# A nanobody interface on bleomycin resistance protein

The surface of bleomycin resistance protein covered in this example consisted mainly of β-strands bearing aliphatic, aromatic and polar side chains. A short helix running into an acidic loop bordered it, as did a second loop containing glycine, arginine and proline.

Target sequence: MNASRMNPILPVSDLPHVVAVLTSILGRRATFVDGERWAQFDLGGGRLALAAGGAAEDGPALAVKVSRLDATVARLRADGYRVGDTGRGPHERSATVTVDGATGWSVVLYEPLEP

Starting nanobody (VHH) sequence: QVQLQESGGGLVQAGGSLRLSCTASGRISSFYLMGWFRQAPGKEREFVATVRLSSGSTDYADSVKGRFTISRDNAKNTVYLQMNSLKPEDTAVYYCAARRNPWSYSTLFGYYWGQGTQVTVSS

In silico complex, binder last:
């Protein structure tokens, strides 16, 4: 299976409130909280991130973990989809897919670097 | 809007040193991470160094460990990259990068980018 994880990032205006609501709905505490600007919940192999303040300015995104980034990028381009250049971070390689330019969110495909 | 301005690039002989600077339009203490990436012609933009602004923890690409040092000066609102023992393979456009989110994946998404500064290392 190429794709193994989806990680939505949602901008929010009132982080403590949203964290409290999601804690009640999910019956779980956030797995990471950074003040009033960022929080994460892990459930079912997925991760939801909540961004507030300056971090909310990045807009919504969906990060997708893939095992074969180059092949996935090549397939998407062959199918006519717009995919940005591949880049390398400290722990992963990644590429951004333009899915719906009108709504201002993006998909980020990432592949962890081999040890 | 966040704006990042790099300076300090140039031409240097192999074995030489350069110091890059990046000044932000906002306070750098508001970012989770700042750092440097580079892109040589025909290659992927790649990680060079980052600093976590809450803790001061640093991370370096293996290819620059021991030669490059990232640092910060909150009073000058600036992040530095000291590059020593430069090699021709360090030739690239160097980009300052900053992100506000602590996302555990070091993806290129969510970074604000500078316009880049050219570093050329001649043999």
């Amino acid at each position: 299976m190429n794709a193994s994880r989806m990680n939505p990032i949602l901008p929010v205006s009132d982080l403590p409130h949203v964290v409290a609501v999601l804690t009640s709905i999910l019956g779980r505490r956030a797995t990471f909280v950074d003040g009033e600007r960022w929080a994460q919940f892990d459930l079912g192999g997925g991760r939801l991130a909540l961004a507030a303040g300056g971090a909310a300015e990045d807009g919504p995104a969906l990060a997708v973990k893939v095992s074969r980034l180059d092949a996935t990028v090549a397939r998407l381009r062959a199918d006519g989809y717009r995919v940005g250049d591949t880049g390398r971070g400290p722990h992963e390689r990644s590429a951004t897919v333009t899915v719906d330019g009108a709504t201002g969110w993006s998909v980020v495909l990432y592949e962890p670097l081999e040890p | 809007q966040v704006q990042l301005q790099e300076s300090g690039g140039g031409l240097v002989q192999a074995g030489g040193s350069l110091r890059l600077s990046c000044t932000a339009s906002g306070r750098i203490s508001s970012f989770y991470l700042m750092g440097w990436f580079r892109q040589a012609p025909g290659k992927e933009r790649e990680f060079v160094a980052t600093v976590r602004l809450s803790s001061g923890s640093t991370d370096y690409a293996d290819s620059v460990k021991g030669r490059f040092t990232i640092s910060r000066d909150n009073a000058k609102n600036t992040v530095y990259l000291q590059m020593n023992s430069l090699k021709p393979e360090d030739t690239a456009v160097y980009y300052c990068a900053a992100r506000r989110n602590p996302w555990s994946y070091s993806t290129l998404f969510g970074y604000y980018w500078g316009q880049g500064t050219q570093v050329t290392v001649s043999s």

Each variant's structure and change in binding were computed rather than measured. Every variant was made from the incumbent, the best design so far. Numbering ran sequentially along each chain, not by an antibody scheme.

## CDR3 and the target's strands

Variant 1, R99K/Y105F/F109Y, changed three CDR3 residues whose contacts were unknown because the starting design could not be placed reliably. It gave a large gain in predicted affinity and became the incumbent. Phe105 lay against target Asn7, Arg47 and Tyr110. Tyr109 met target Asp58, Ala61 and Val108 and hydrogen-bonded to the backbone of Asp58 and Gly59. Lys99 made no steady contact but may have influenced loop shape; no single change could be credited.

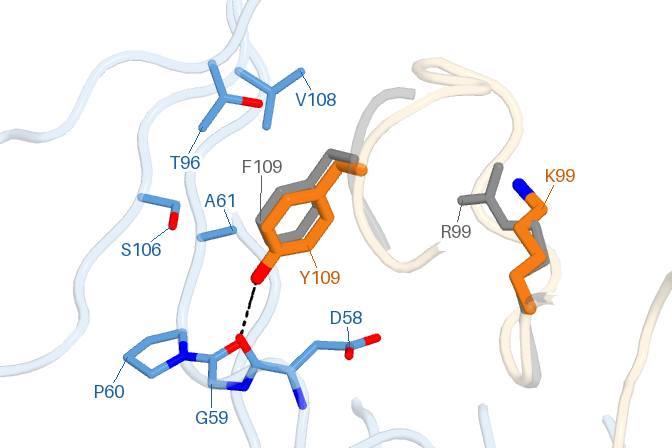
F109Y and R99K are shown with target Asp58, Gly59, Ala61 and Val108, with old side chains gray, new ones orange and target residues blue. These views use one predicted model apiece and draw its polar contacts as dashes; only those that persist from model to model count as bonds in the text.

Variant 2, L53I/S104P/S106G, changed a CDR2 leucine without steady contacts and two CDR3 serines: Ser104 grazed target Glu92, and Ser106 hydrogen-bonded to target Ser94. It was expected to weaken the complex and was dropped. Pro104 brushed target Trp38 and Gln40, the backbone bond to target Glu92 passed from Thr107 to Gly106, and Tyr109 lost its bond to target Gly59. The loop had probably shifted unfavorably.

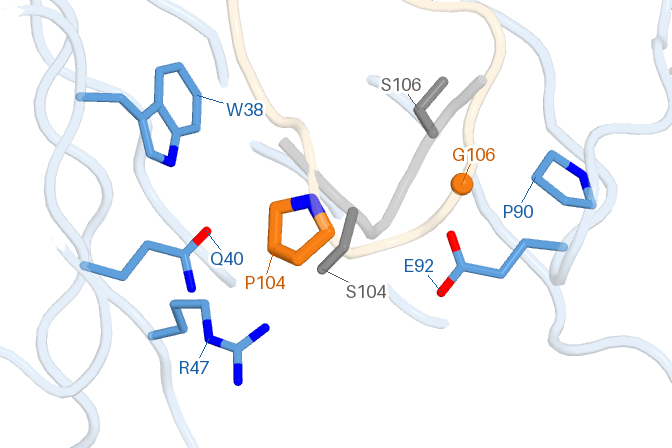
S106G and S104P appear with target Trp38, Gln40 and Glu92, with the incumbent laid onto the new pose.

Variant 3, P102R/F105P/T107A, replaced Phe105 and two CDR3 neighbors. Pro102 rested on target Phe32 and Trp38, while Thr107 touched target Gly89 and bonded through its backbone to Glu92. If these changes were adopted, the target was predicted to be held much more weakly. No reliable placement emerged, perhaps because moving a proline reshaped the loop.

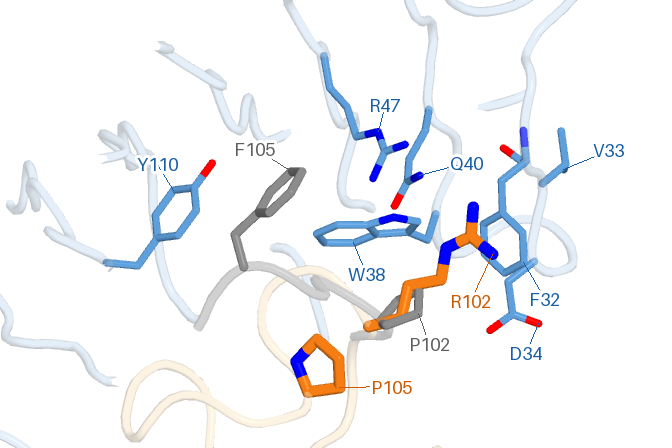
P102R and F105P are laid onto the incumbent's pose with target Phe32, Trp38, Arg47 and Tyr110.

Variant 4, R100L/S104Q/G110K, changed Ser104 along with CDR3's Arg100, which lay against target Gly54 and Ala55, and Gly110, which skimmed target Asp58. Modelling indicated a greatly weakened interface, with no dependable pose. Leucine may have suited the acidic rim less than arginine, or lysine may have crowded the space left by glycine.

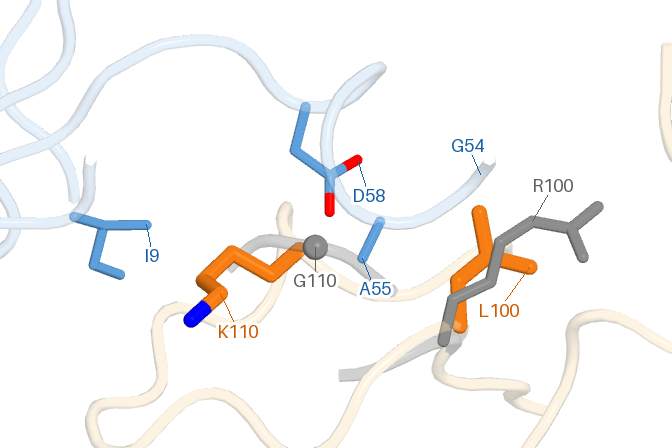
R100L and G110K are laid onto the incumbent's pose with target Gly54, Ala55 and Asp58.

## The rim of the interface

Variant 5, F31G/D59Y/S104G, altered only glancing contacts: CDR1's Phe31 with target Arg37, CDR2's Asp59 with target Pro90 and His91, and Ser104 with target Glu92. Relative to the incumbent, it was a far poorer predicted binder and could not be placed. Such light contacts did not explain the loss, although two new glycines may have loosened the loops.

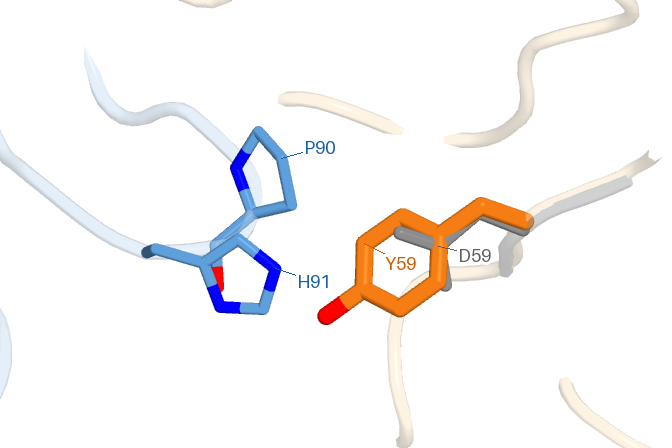
D59Y is laid onto the incumbent's pose with target Pro90 and His91.

Variant 6, N101T/L108Y/G110S, changed Gly110 and two other CDR3 residues. Asn101 touched target Trp38 and hydrogen-bonded to Asp58, and Leu108 rested on target Gly87. Under these changes, the interface was predicted to become much weaker. The pose was uncertain; branched threonine may have been unable to reproduce asparagine's fit.

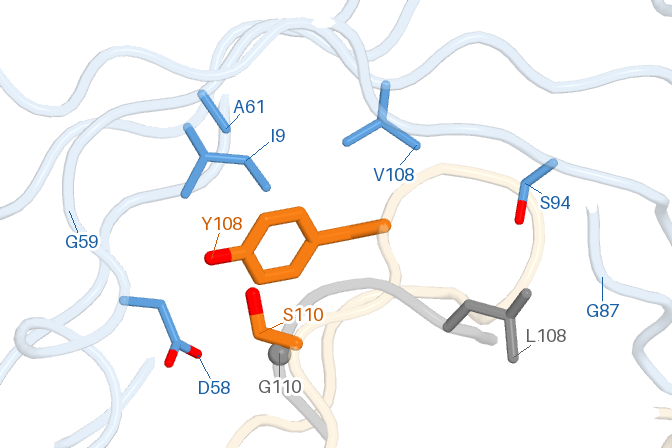
L108Y and G110S are laid onto the incumbent's pose with target Asp58 and Gly87.

Variant 7, S29Y/N101A/L108T, again replaced Asn101 and Leu108, together with CDR1's Ser29, which brushed target Arg37. Predicted affinity fell steeply, leaving no trustworthy pose. Alanine lacked the amide and threonine offered less nonpolar surface, either of which could have mattered.

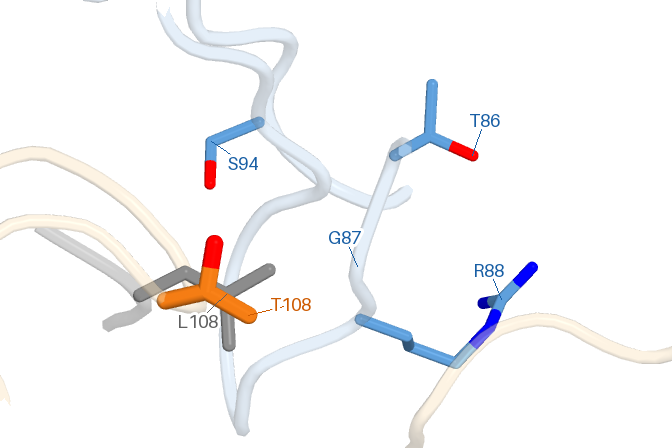
L108T is laid onto the incumbent's pose with target Thr86, Gly87 and Arg88.

## The aromatic residues and their neighbors

Variant 8, W103I/F105L/Y109F, changed three CDR3 aromatics, including Trp103, which lay among target Ile9, Trp38, Ala61, Ala63 and Val108. It was expected to weaken the complex severely. No new contacts could be trusted, but isoleucine was plausibly too small to cover the hydrophobic patch spanned by the indole ring.

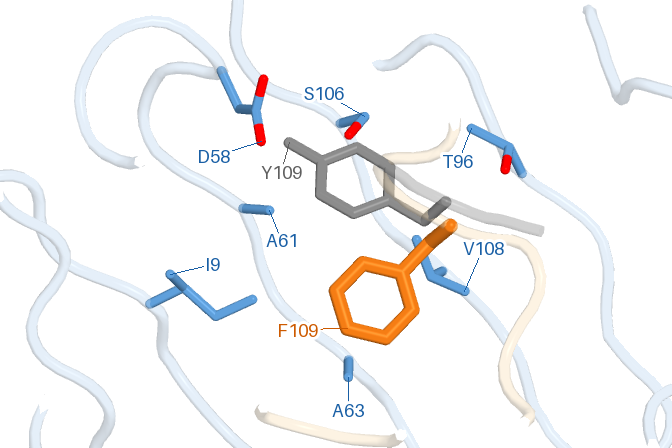
Y109F is shown with target Ile9, Asp58, Ala61 and Val108.

Variant 9, F31L/S104D/S106Y, replaced the lightly engaged Phe31 and Ser104 as well as Ser106, the partner of target Ser94. With these changes, the predicted hold on the target was far looser, and the pose was unresolved. Aspartate may have repelled target Glu92, or tyrosine may have been too bulky for the serine's place.

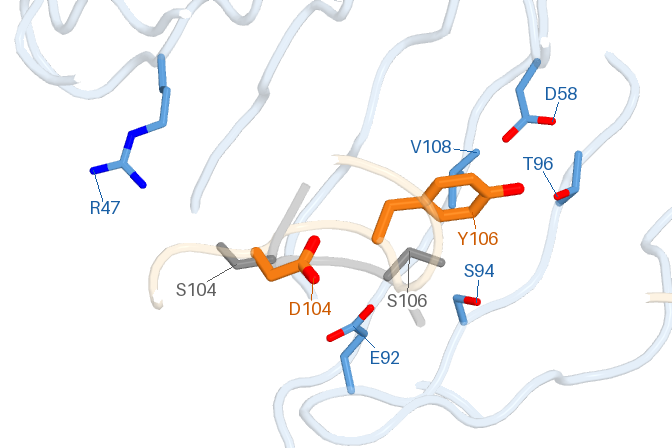
S106Y and S104D are shown with target Arg47, Glu92 and Ser94.

Variant 10, R100T/T107R/Y109L, changed Arg100 at the target helix, Thr107 beside target Glu92 and Tyr109 over target Ala61 and Val108. The modelled interface was much weaker, with no credible placement. Shorter side chains at binder positions 100 and 109 may have lost packing, while arginine may have crowded position 107.

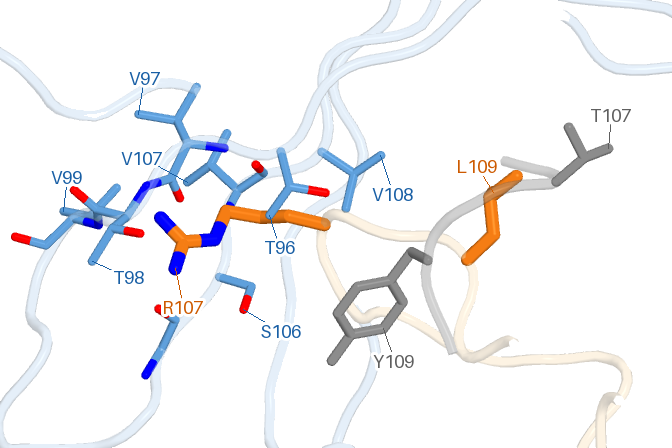
Y109L and T107R are laid onto the incumbent's pose with target Thr96, Ser106 and Val108.

Variant 11, F105Y/S106G/Y109F, restored the original rings facing target Tyr110 and Asp58 and removed the serine bonded to target Ser94. It was predicted to bind about as well as the incumbent, which was retained. Tyr105 kept only target Tyr110, Gly106 bonded through its backbone to target Glu92, and framework Glu44 lost target Arg88. Phe109 covered target Ile9, Asp58, Ala61 and Val108, suggesting that the ring mattered more than its hydroxyl. Only R99K/S106G separated this variant from the start, so the aromatic swaps of variant 1 were dispensable in this setting.

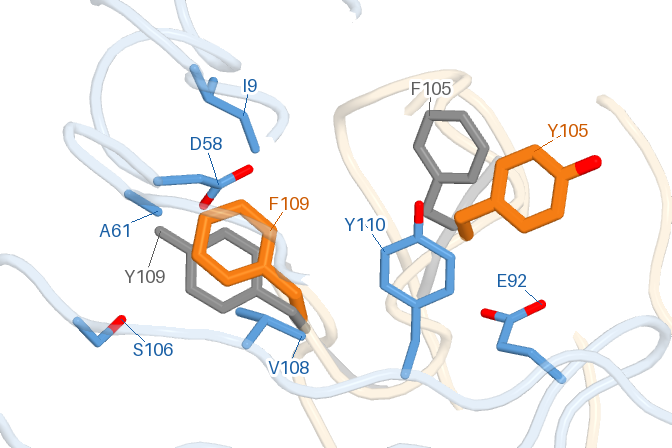
Y109F and F105Y are shown with target Ile9, Asp58, Val108 and Tyr110.

Variant 12, Y32N/D59S/Y109L, changed Tyr109 and two lightly engaged residues: CDR1's Tyr32 near target Asp34, and Asp59 near target Pro90 and His91. The interface was predicted to become far weaker. Asn32 grazed target Asp34 and Arg37, while Ser59 had no steady partner. Leu109 reached target Ile9 and Val108 but not Asp58, Gly59 or Ala61, and Trp103 lost target Ala63. A flat ring probably filled this site better, although the change was not isolated.

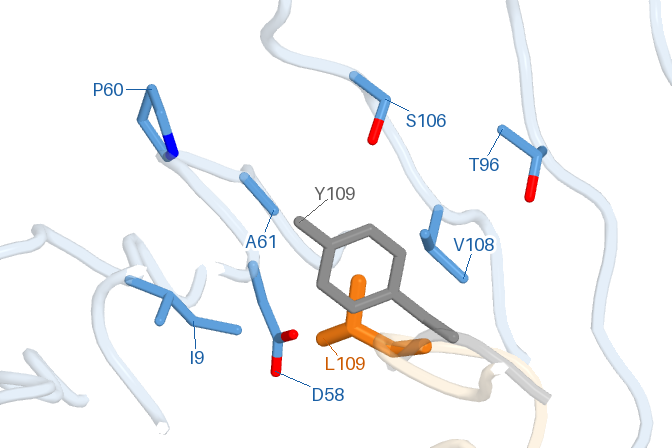
Y109L is shown with target Ile9, Asp58, Ala61 and Val108.

Variant 13, S29L/R100Q/F105Y, changed the residues beside target Arg37, the target helix and target Tyr110, respectively. The result was a large loss of predicted affinity and an undefined pose. Because variant 11 had tolerated Tyr105, the likelier causes were the lost charge of Arg100 or the new CDR1 leucine.

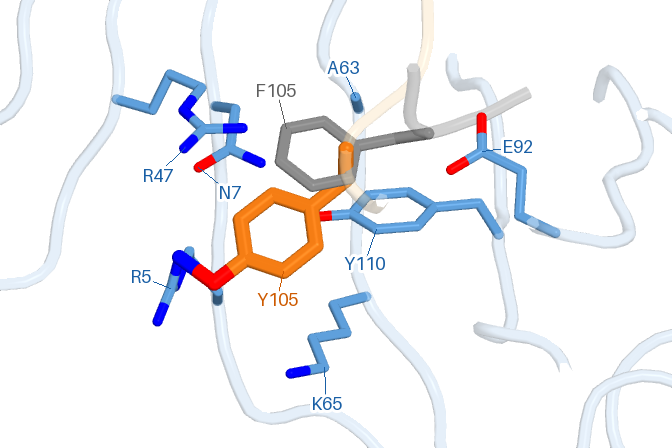
F105Y is shown with target Asn7, Arg47 and Tyr110.

Variant 14, N101D/F105L/L108Y, replaced the partners of target Asp58, Tyr110 and Gly87, respectively. It was expected to weaken the complex greatly, and its contacts could not be assigned. Asp101 may have been repelled by target Asp58, though the other changes could have contributed.

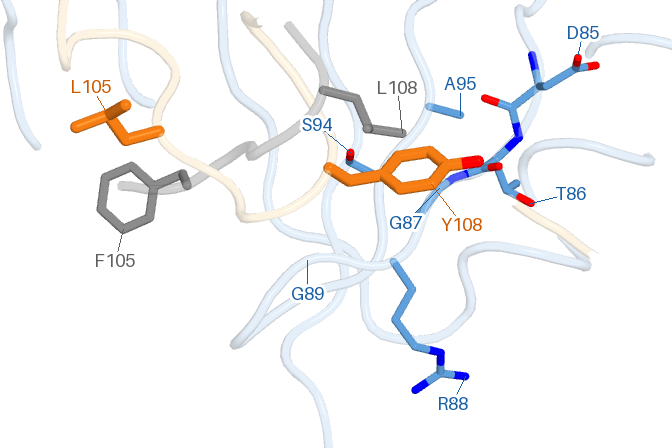
F105L and L108Y are laid onto the incumbent's pose with target Gly87, Arg88 and Ser94.

## The target's glycine-bearing loop and adjoining strand

Variant 15, F105S/T107S/L108F, changed Phe105 on the target's strands, and Thr107 and Leu108 beside target Gly89 and Gly87. The target was predicted to be held about equally tightly, so the incumbent stayed. Ser105 touched only target Tyr110, Ser107 lay against target Glu92 and kept the backbone bond, and Phe108 covered target Gly87 and Arg88. Binder Ser30 lost its bond to target Arg37. The new packing may have offset these losses.

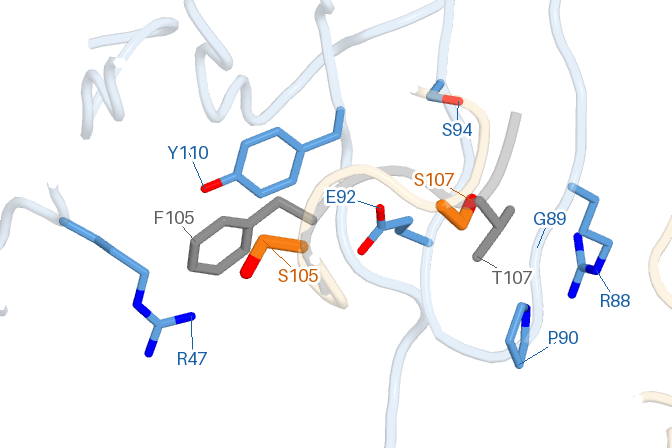
T107S and F105S are shown with target Arg47, Arg88, Glu92 and Tyr110.

Variant 16, L33A/S106G/T107S, shortened CDR1's Leu33, which had no steady contact, and the residues bonded to target Ser94 and Glu92. It was a better predicted binder than the incumbent and replaced it. Ala33 remained unengaged, and Gly106 skimmed target Glu92, Ser94 and Val108. Ser107 hydrogen-bonded to target Gly87, Glu92 and Ser94 and lay against Arg88 and Glu92. Arg100 traded target Gly54 and Ala55 for Glu57 and a salt bridge with Asp58, while Tyr109 lost its bond to target Gly59. Together, the smaller side chains probably let CDR3 settle closer to the strand.

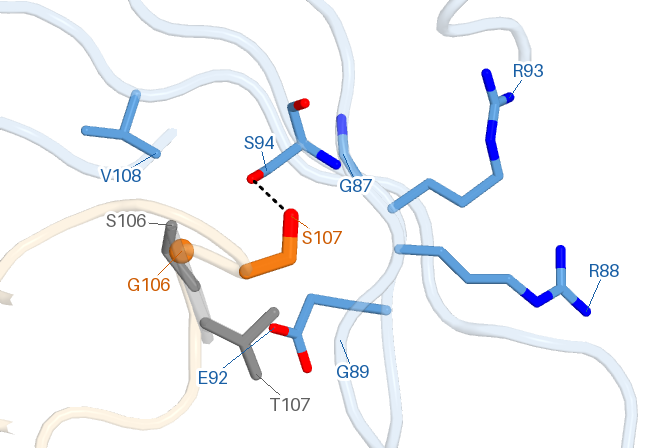
T107S and S106G are shown with target Gly87, Arg88, Glu92 and Ser94.

## The whole interface

Variant 16 was the best design overall, carrying L33A/R99K/Y105F/S106G/T107S/F109Y. It had a confidently modelled interface and was predicted to bind far better than the start.

Final sequence: QVQLQESGGGLVQAGGSLRLSCTASGRISSFYAMGWFRQAPGKEREFVATVRLSSGSTDYADSVKGRFTISRDNAKNTVYLQMNSLKPEDTAVYYCAAKRNPWSFGSLYGYYWGQGTQVTVSS

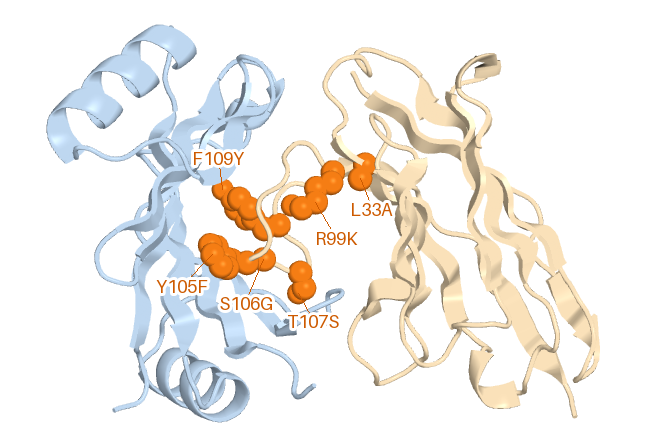
The final complex is shown with the target pale blue, the binder pale orange and side chains differing from the start as orange spheres.

The predictions favored an interface carried by CDR3. Trp103 covered the target's hydrophobic patch, Pro102 met target Phe32 and Trp38, and an aromatic ring at binder position 109 lay over target Ala61 and Val108. Arg100 and Tyr112 engaged the acidic rim, and Asn101 sat against target Trp38 and Ala55. Binder framework residues Glu44 to Phe47 added contacts around target Arg88.

The predictions also favored small residues at binder positions 106 and 107, with a hydroxyl at 107. Position 105 tolerated tyrosine or serine in some combinations, and 108 accepted phenylalanine. Although each was tested only alongside others, the binder changes to avoid appeared to be replacing any of Arg100 through Trp103, substituting Ser104, adding bulk at 106, 107 or 110, and removing the ring at 109.